The target was a NUDIX domain-containing protein, or possibly one domain of it, and the starting design was an 84-residue minibinder.

Target: MQMNRFQRVRAKVFLTLKGIWHRLTVGARVMLVDGDKVFLIRHTYVPGWQFPGGGVDPGETVEAAARREVEEETGYRVTGEMALQHIFHNTSTVTDRDHVAFYVATQFEQAFVFKPNREIAEARWFDRRALPEKVTPATSQRIDEYFDKVPRRDVWGY

Starting design: MMLRKRWKFEVNGEEYIGNAYLFEKYNEDGEEIYVMDPTIYQPGSTSAYYITVFVKKEEVSDDREEVFEMLKKEVEEIFKKLLQ

In silico complex, binder last:
């Protein structure tokens, strides 16, 4: 049964107001895995190495956002499954309303060669046992959870 | 620089694993602090305890290994109390 035009407008207004009151944001982060290696990025304006990812655009699924952000920030196109690990509460942001969907991908191909730009200073592979000195704790925690079976948190961390 | 360690310890005859990261940040007053944010669990468990501890850098050694050991012992003491 379809809603008529009046019902659709009324529902849209109600859900819009409810959305403003209960605002939540969702971002996605992706760990590309090649054996013992993981792909990390370093932003130009924020300290630390972390997973590629970003926010979900209007009308976009979380998985589609994850695929898009990975390709944009790394040059890798994920060709296989995006394996959702968990949705973490990110309490280290300005608000406590942010959530991170964390994916792992093991099948991908290079669509283009990454070049530094205004947003991303570096992007490269690291061996999980020799992570960069300034990797974020949250990034290291997710790596330990995946590779070493350390029990998963529900909070993204620092 | 982030220091990472995993260690075993015992409470009431049961083995636990600590998996922790020691890192640095500024607190709300603009002071530099060390933060340790361990996951504590039993081998094979899917559940864990999370205990965050910190200390001002000016109050401790600048040797991160020594700071790690000090905070590790504090985490173990807090954890022992939680199990009582």
């Amino acid at each position: 049964m379809q809603m008529n035009r009046f019902q659709r407008v009324r529902a849209k207004v109600f859900l819009t107001l409810k959305g403003i009151w209960h605002r939540l944001t969702v971002g996605a982060r992706v760990m590309l895995v090649d054996g013992d290696k993981v792909f990390l990025i370093r932003h130009t304006y924020v300290p630390g190495w972390q997973f590629p990812g970003g926010g979900v655009d209007p009308g976009e699924t979380v998985e589609a956002a994850a695929r898009r952000e990975v390709e944009e920030e790394t040059g890798y196109r994920v060709t296989g499954e995006m394996a959702l690990q968990h949705i973490f509460h990110n309490t280290s942001t300005v608000t406590d309303r942010d959530h991170v969907a964390f994916y792992v991908a093991t099948q991908f191909e290079q669509a283009f060669v990454f070049k530094p730009n205004r947003e991303i200073a570096e992007a490269r592979w690291f061996d999980r046992r020799a992570l960069p000195e300034k990797v974020t704790p949250a990034t290291s925690q997710r790596i330990d959870e995946y590779f070493d079976k350390v029990p998963r948190r529900d909070v993204w961390g620092y | 620089m982030m220091l990472r360690k995993r260690w075993k310890f015992e409470v009431n005859g049961e083995e636990y694993i600590g998996n922790a990261y020691l890192f640095e940040k500024y607190n709300e007053d603009g002071e530099e602090i060390y933060v340790m944010d361990p996951t504590i669990y039993q081998p094979g468990s899917t559940s864990a305890y999370y205990i965050t501890v910190f200390v001002k850098k000016e109050e401790v050694s600048d040797d991160r290994e020594e700071v790690f050991e000090m905070l590790k012992k504090e985490v173990e003491e807090i954890f022992k109390k939680l199990l009582q």

Structures and effects on binding alike were computed by a model, and none was measured.

The binder laid four strands against a helix and neighbouring loops near the target's C-terminus. Binder residues R6, N19 and Y21 faced target D144 on the helix, while D37, P38, T39 and Y50 gathered around target R153. Binder F23 lay against target P137 and Y158, and Y41 and A48 against P151. At the binder's N-terminus, M1 and M2 reached target E133 and P137, respectively.

## Variant 1: Y50T

Y50T, on strand 4, was predicted to diminish binding. The tyrosine had rested against target R153 and hydrogen-bonded to the backbone of R152. Threonine is probably too short to do either, although the variant could not be placed reliably on the target.

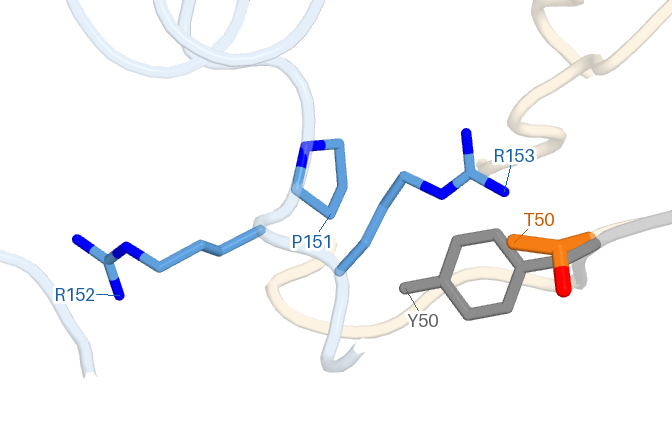
Y50T beside target P151, R152 and R153, with the old side chain in gray, the new one in orange and target residues in blue. Throughout, dashed lines are the polar contacts of just the one model drawn; the discussion ignores those that don't recur across predictions.

## Variant 2: R4Y and D37E

With R4Y on strand 1 and D37E on strand 3, predicted affinity fell. Binder R4 had only grazed target S140, whereas D37 had held R153 through a salt bridge and a backbone hydrogen bond. Glutamate keeps the charge but carries it farther out, which may have spoiled that pairing. The binding mode was uncertain, and either change could have been responsible.

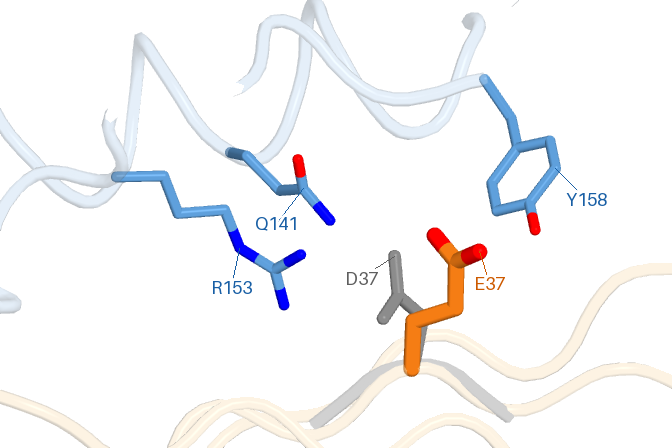
D37E laid onto the earlier design's pose, with target Q141, R153 and Y158.

## Variant 3: R6H

R6H, on strand 1, left predicted binding about the same. The arginine had formed salt bridges with target D144 and D148, while the shorter, mostly neutral histidine made no lasting contact. Binder R4 gained a hydrogen bond to the backbone of target R128, which may have compensated. The starting design was retained.

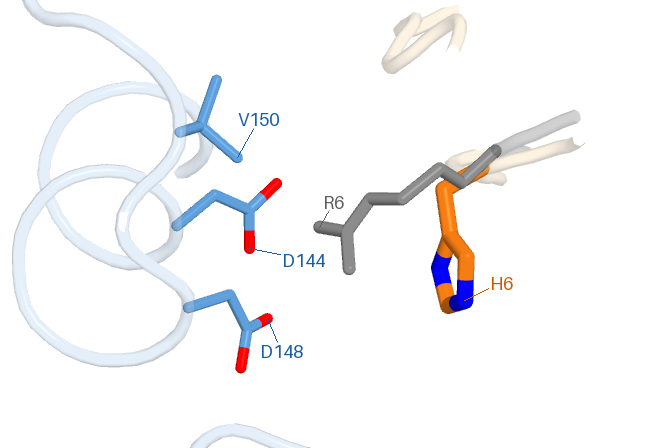
R6H with target D144, D148 and V150.

## Variant 4: M2L and T39S

The modelled interface improved with M2L in the N-terminal loop and T39S on strand 3. Like methionine, L2 lay against target P137, but it also reached V135 and formed a backbone-to-backbone hydrogen bond with E133. S39 kept the hydrogen bond to target R153 while giving up threonine's contact with V150. Elsewhere, binder D37 gained a hydrogen bond to target Q141, and Y21 lost one to the backbone of S140. The changes could not be credited separately, and both were carried forward in what became the best design so far.

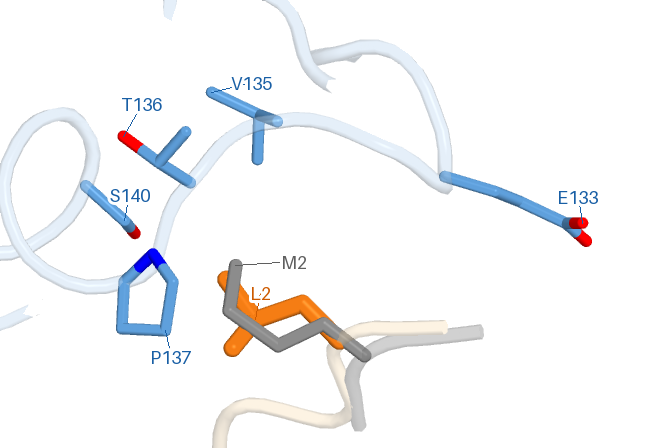
M2L with target E133, V135, T136, P137 and S140.

## Variant 5: S39H

S39H was predicted to weaken binding. Histidine leaned on target Q141 and V150 in place of serine's hydrogen bond to R153, and the backbone bonds from binder D37 and P38 to R153 also disappeared. The ring probably crowded a site better suited to a small hydroxyl side chain.

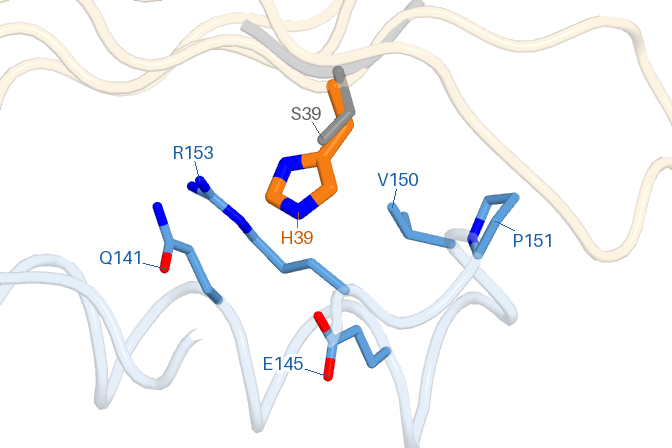
S39H with target Q141, E145, V150, P151 and R153.

## Variant 6: R6I

Predicted affinity fell with R6I. Isoleucine kept none of the arginine's contacts with target D144 and D148, and backbone bonds from binder L2 to target E133 and from P38 to R153 were lost too. Because histidine had shed the same salt bridges harmlessly in the starting design, these wider shifts may have mattered more than the charge.

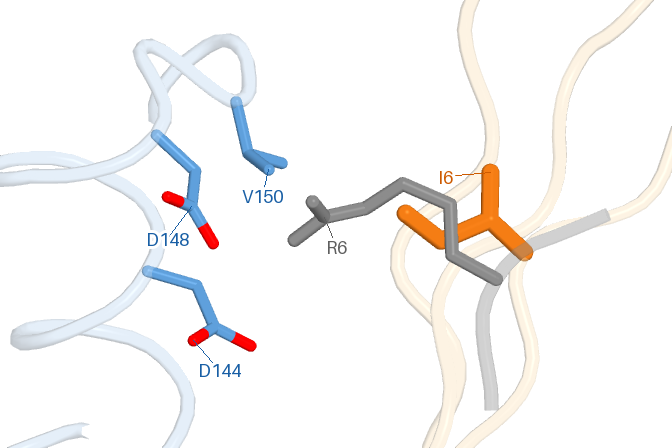
R6I with target D144, D148 and V150.

## Variant 7: Y21L and S47W

Combining Y21L on strand 2 with S47W in a loop made the modelled interface deteriorate sharply. Binder Y21 had lain across target S140 and Q141 and hydrogen-bonded to D144, whereas S47 had merely brushed P151. Leucine lacks both ring and hydroxyl, and tryptophan adds considerable bulk, so either could have contributed. No dependable binding mode emerged.

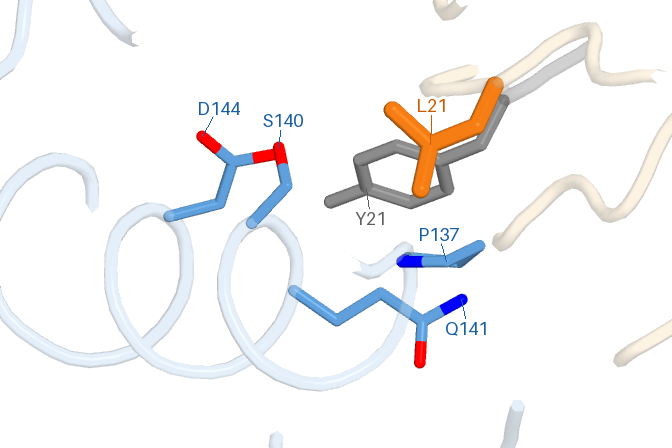
Y21L with target P137, S140, Q141 and D144.

## Variant 8: Y21E and Y50Q

Together, Y21E and Y50Q were predicted to diminish binding greatly. They removed the tyrosines that had met the target's helix and its R152–R153 segment. Glutamate might repel target D144, and glutamine offers no ring for R153 to lie against. These remained inferences, as the model could not position the variant with confidence.

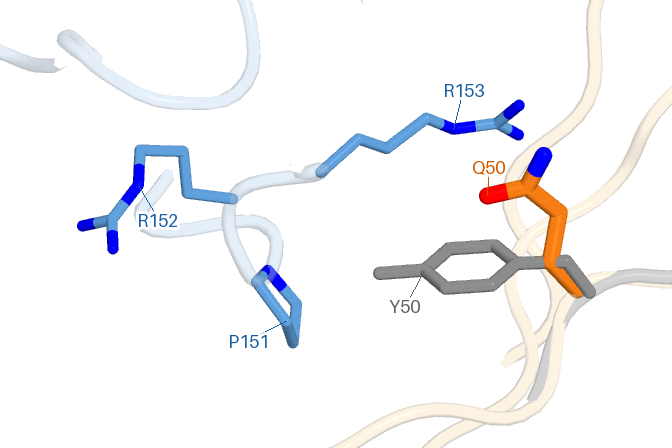
Y50Q laid onto the earlier design's pose, with target P151, R152 and R153.

## Variant 9: R4H

R4H was predicted to be harmful. In the best design so far, binder R4 lay against target D144 and formed a salt bridge with it. Histidine managed only a hydrogen bond, and the backbone bond from binder P38 to target R153 was lost. This acidic patch appeared to suit a long, positively charged side chain.

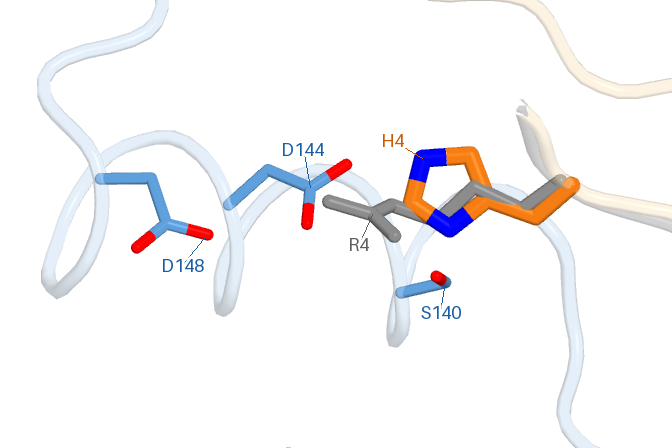
R4H with target S140, D144 and D148.

## Variant 10: Y21T

The modelled interface deteriorated with Y21T. Threonine hydrogen-bonded to target S140 but replaced neither the ring's packing nor its hydroxyl's bond to D144. The binder's N-terminus shifted toward target A130 and L131, with L2 losing its contact with P137 and its backbone bond to E133. Binder P38 also lost its bond to R153. The tyrosine thus seemed to help seat the whole binder.

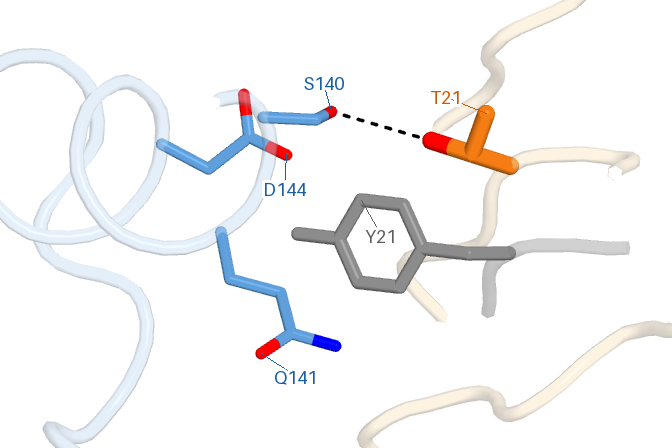
Y21T with target S140, Q141 and D144.

## Variant 11: M1N and Y41L

Predicted affinity fell steeply when M1N was paired with Y41L on strand 3. Binder M1 had touched target E133 and K134, and Y41 had covered the nonpolar V150 and P151. Leucine may cover that surface less well than a flat ring, but the variant's placement was unreliable and the two effects could not be separated here.

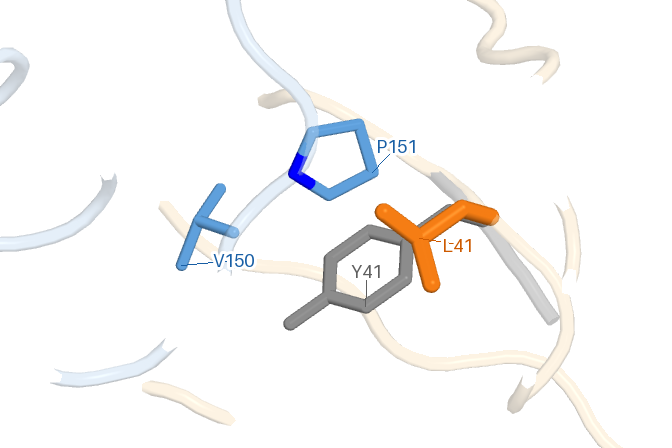
Y41L laid onto the earlier design's pose, with target V150 and P151.

## Variant 12: N19V and Y21F

N19V and Y21F, both on strand 2, were jointly predicted to weaken binding. Each removed a hydrogen bond to target D144. V19 scarcely reached D144 and V150, while F21 lay against T136, P137 and S140, leaving Q141. Binder R6 lost its salt bridge to D144, and L2 traded target P137 and its backbone bond with E133 for L131. A new salt bridge from binder R64 to E133 evidently did not compensate. Tyrosine's hydroxyl may have helped position the ring, though this pair did not isolate it.

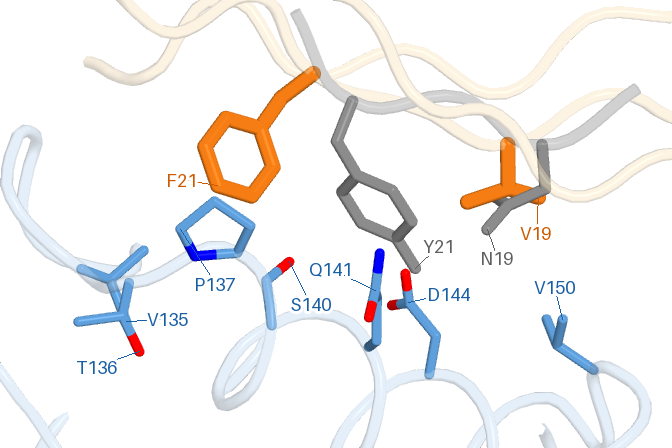
Y21F and N19V with target V135, T136, P137, S140, Q141, D144 and V150.

## Variant 13: P38A

P38A, on strand 3, was predicted to boost binding greatly. Proline's backbone had hydrogen-bonded to target R153, which alanine hardly touched. Binder D37 lost its backbone bond to R153 and N19 its bond to D144, while K25 came to rest on target Y158. These contacts did not explain so large a gain. Proline fits poorly in strands, so its removal may have relieved strain. The change was carried forward.

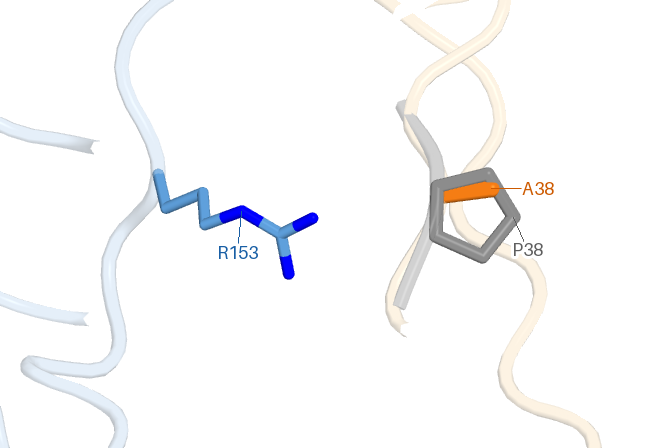
P38A with target R153.

## Variant 14: K25N

K25N, on strand 2, made no appreciable difference to predicted affinity. Lysine had lain against target Y158, and the shorter asparagine only skimmed it, suggesting that this contact contributed little. K25 was retained.

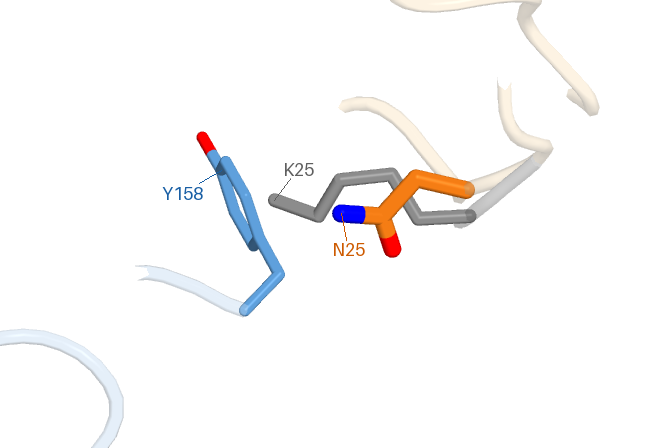
K25N with target Y158.

## Variant 15: N19L

N19L was predicted to strengthen binding. No longer hydrogen-bonded to target D144, the asparagine had been making only glancing contact with D144 and V150. Leucine packed against both, although binder R6 lost its salt bridge to D144. A nonpolar side chain with more reach than valine apparently filled this space better. This variant became the best design so far.

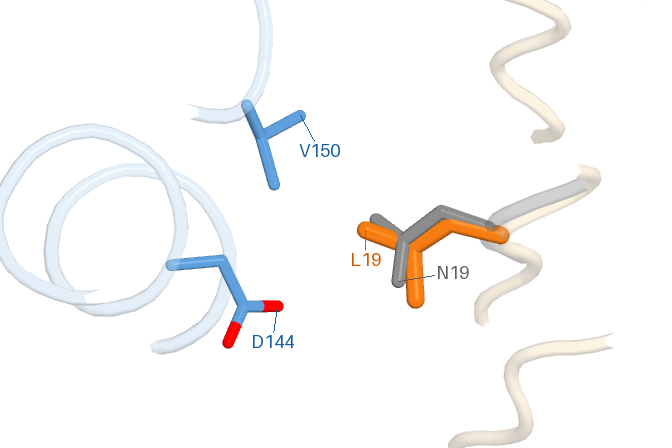
N19L with target D144 and V150.

## Variant 16: M1N

On its own, M1N was predicted to be harmless, without offering a gain. Asparagine kept methionine's contact with target E133 and added a hydrogen bond to it. Although the background differed, this tolerance pointed to Y41L as the likelier cause of the decline in variant 11. M1 was retained.

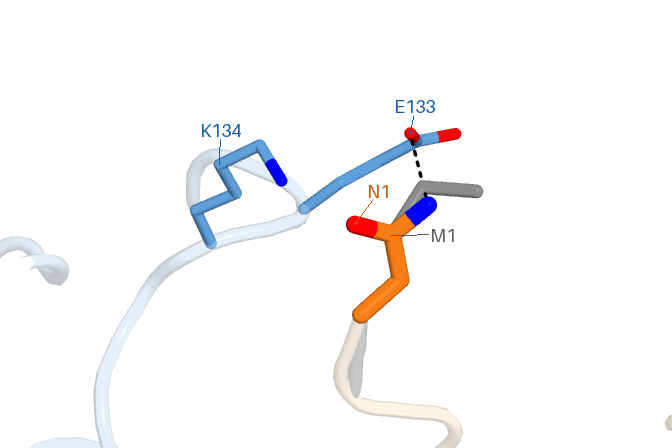
M1N with target E133 and K134.

## The resulting design

The best design overall was variant 15, which carried M2L, N19L, P38A and T39S. Its interface was modelled with confidence, and it was predicted to bind far better than the starting design.

Final design: MLLRKRWKFEVNGEEYIGLAYLFEKYNEDGEEIYVMDASIYQPGSTSAYYITVFVKKEEVSDDREEVFEMLKKEVEEIFKKLLQ

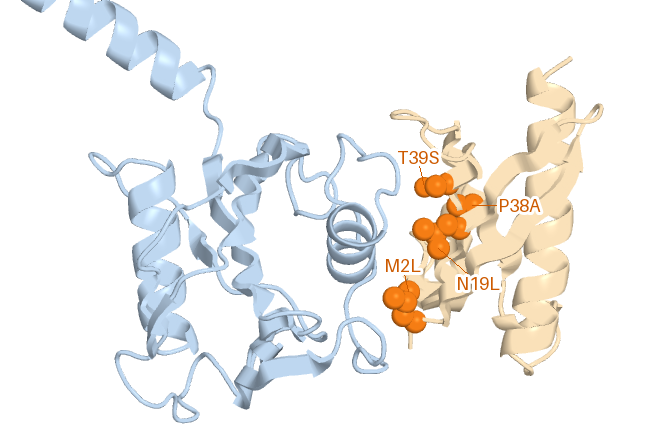
The whole final complex, with the target in pale blue, the binder in pale orange and side chains that differ from the start as orange spheres.

Along the target's helix, the predictions favored a binder with tyrosine at 21 to cover S140 and Q141 and bond to D144, arginine at 4 to pair with D144 and D148, and leucine at 19 to pack against D144 and V150. Around target R153, they favored tyrosine at 50, a small hydroxyl side chain at 39 and, most markedly, alanine in place of proline at 38. Support for aspartate at 37, tyrosine at 41 over target V150 and P151, and leucine at 2 against V135 and P137 was less direct, coming from paired changes. Binder F23 and A48 supplied further nonpolar contact but were never varied.

Binder positions 1 and 25 tolerated asparagine. The predictions argued against shrinking the interface tyrosines, crowding position 39, giving up the positive charge at 4 or placing isoleucine at 6.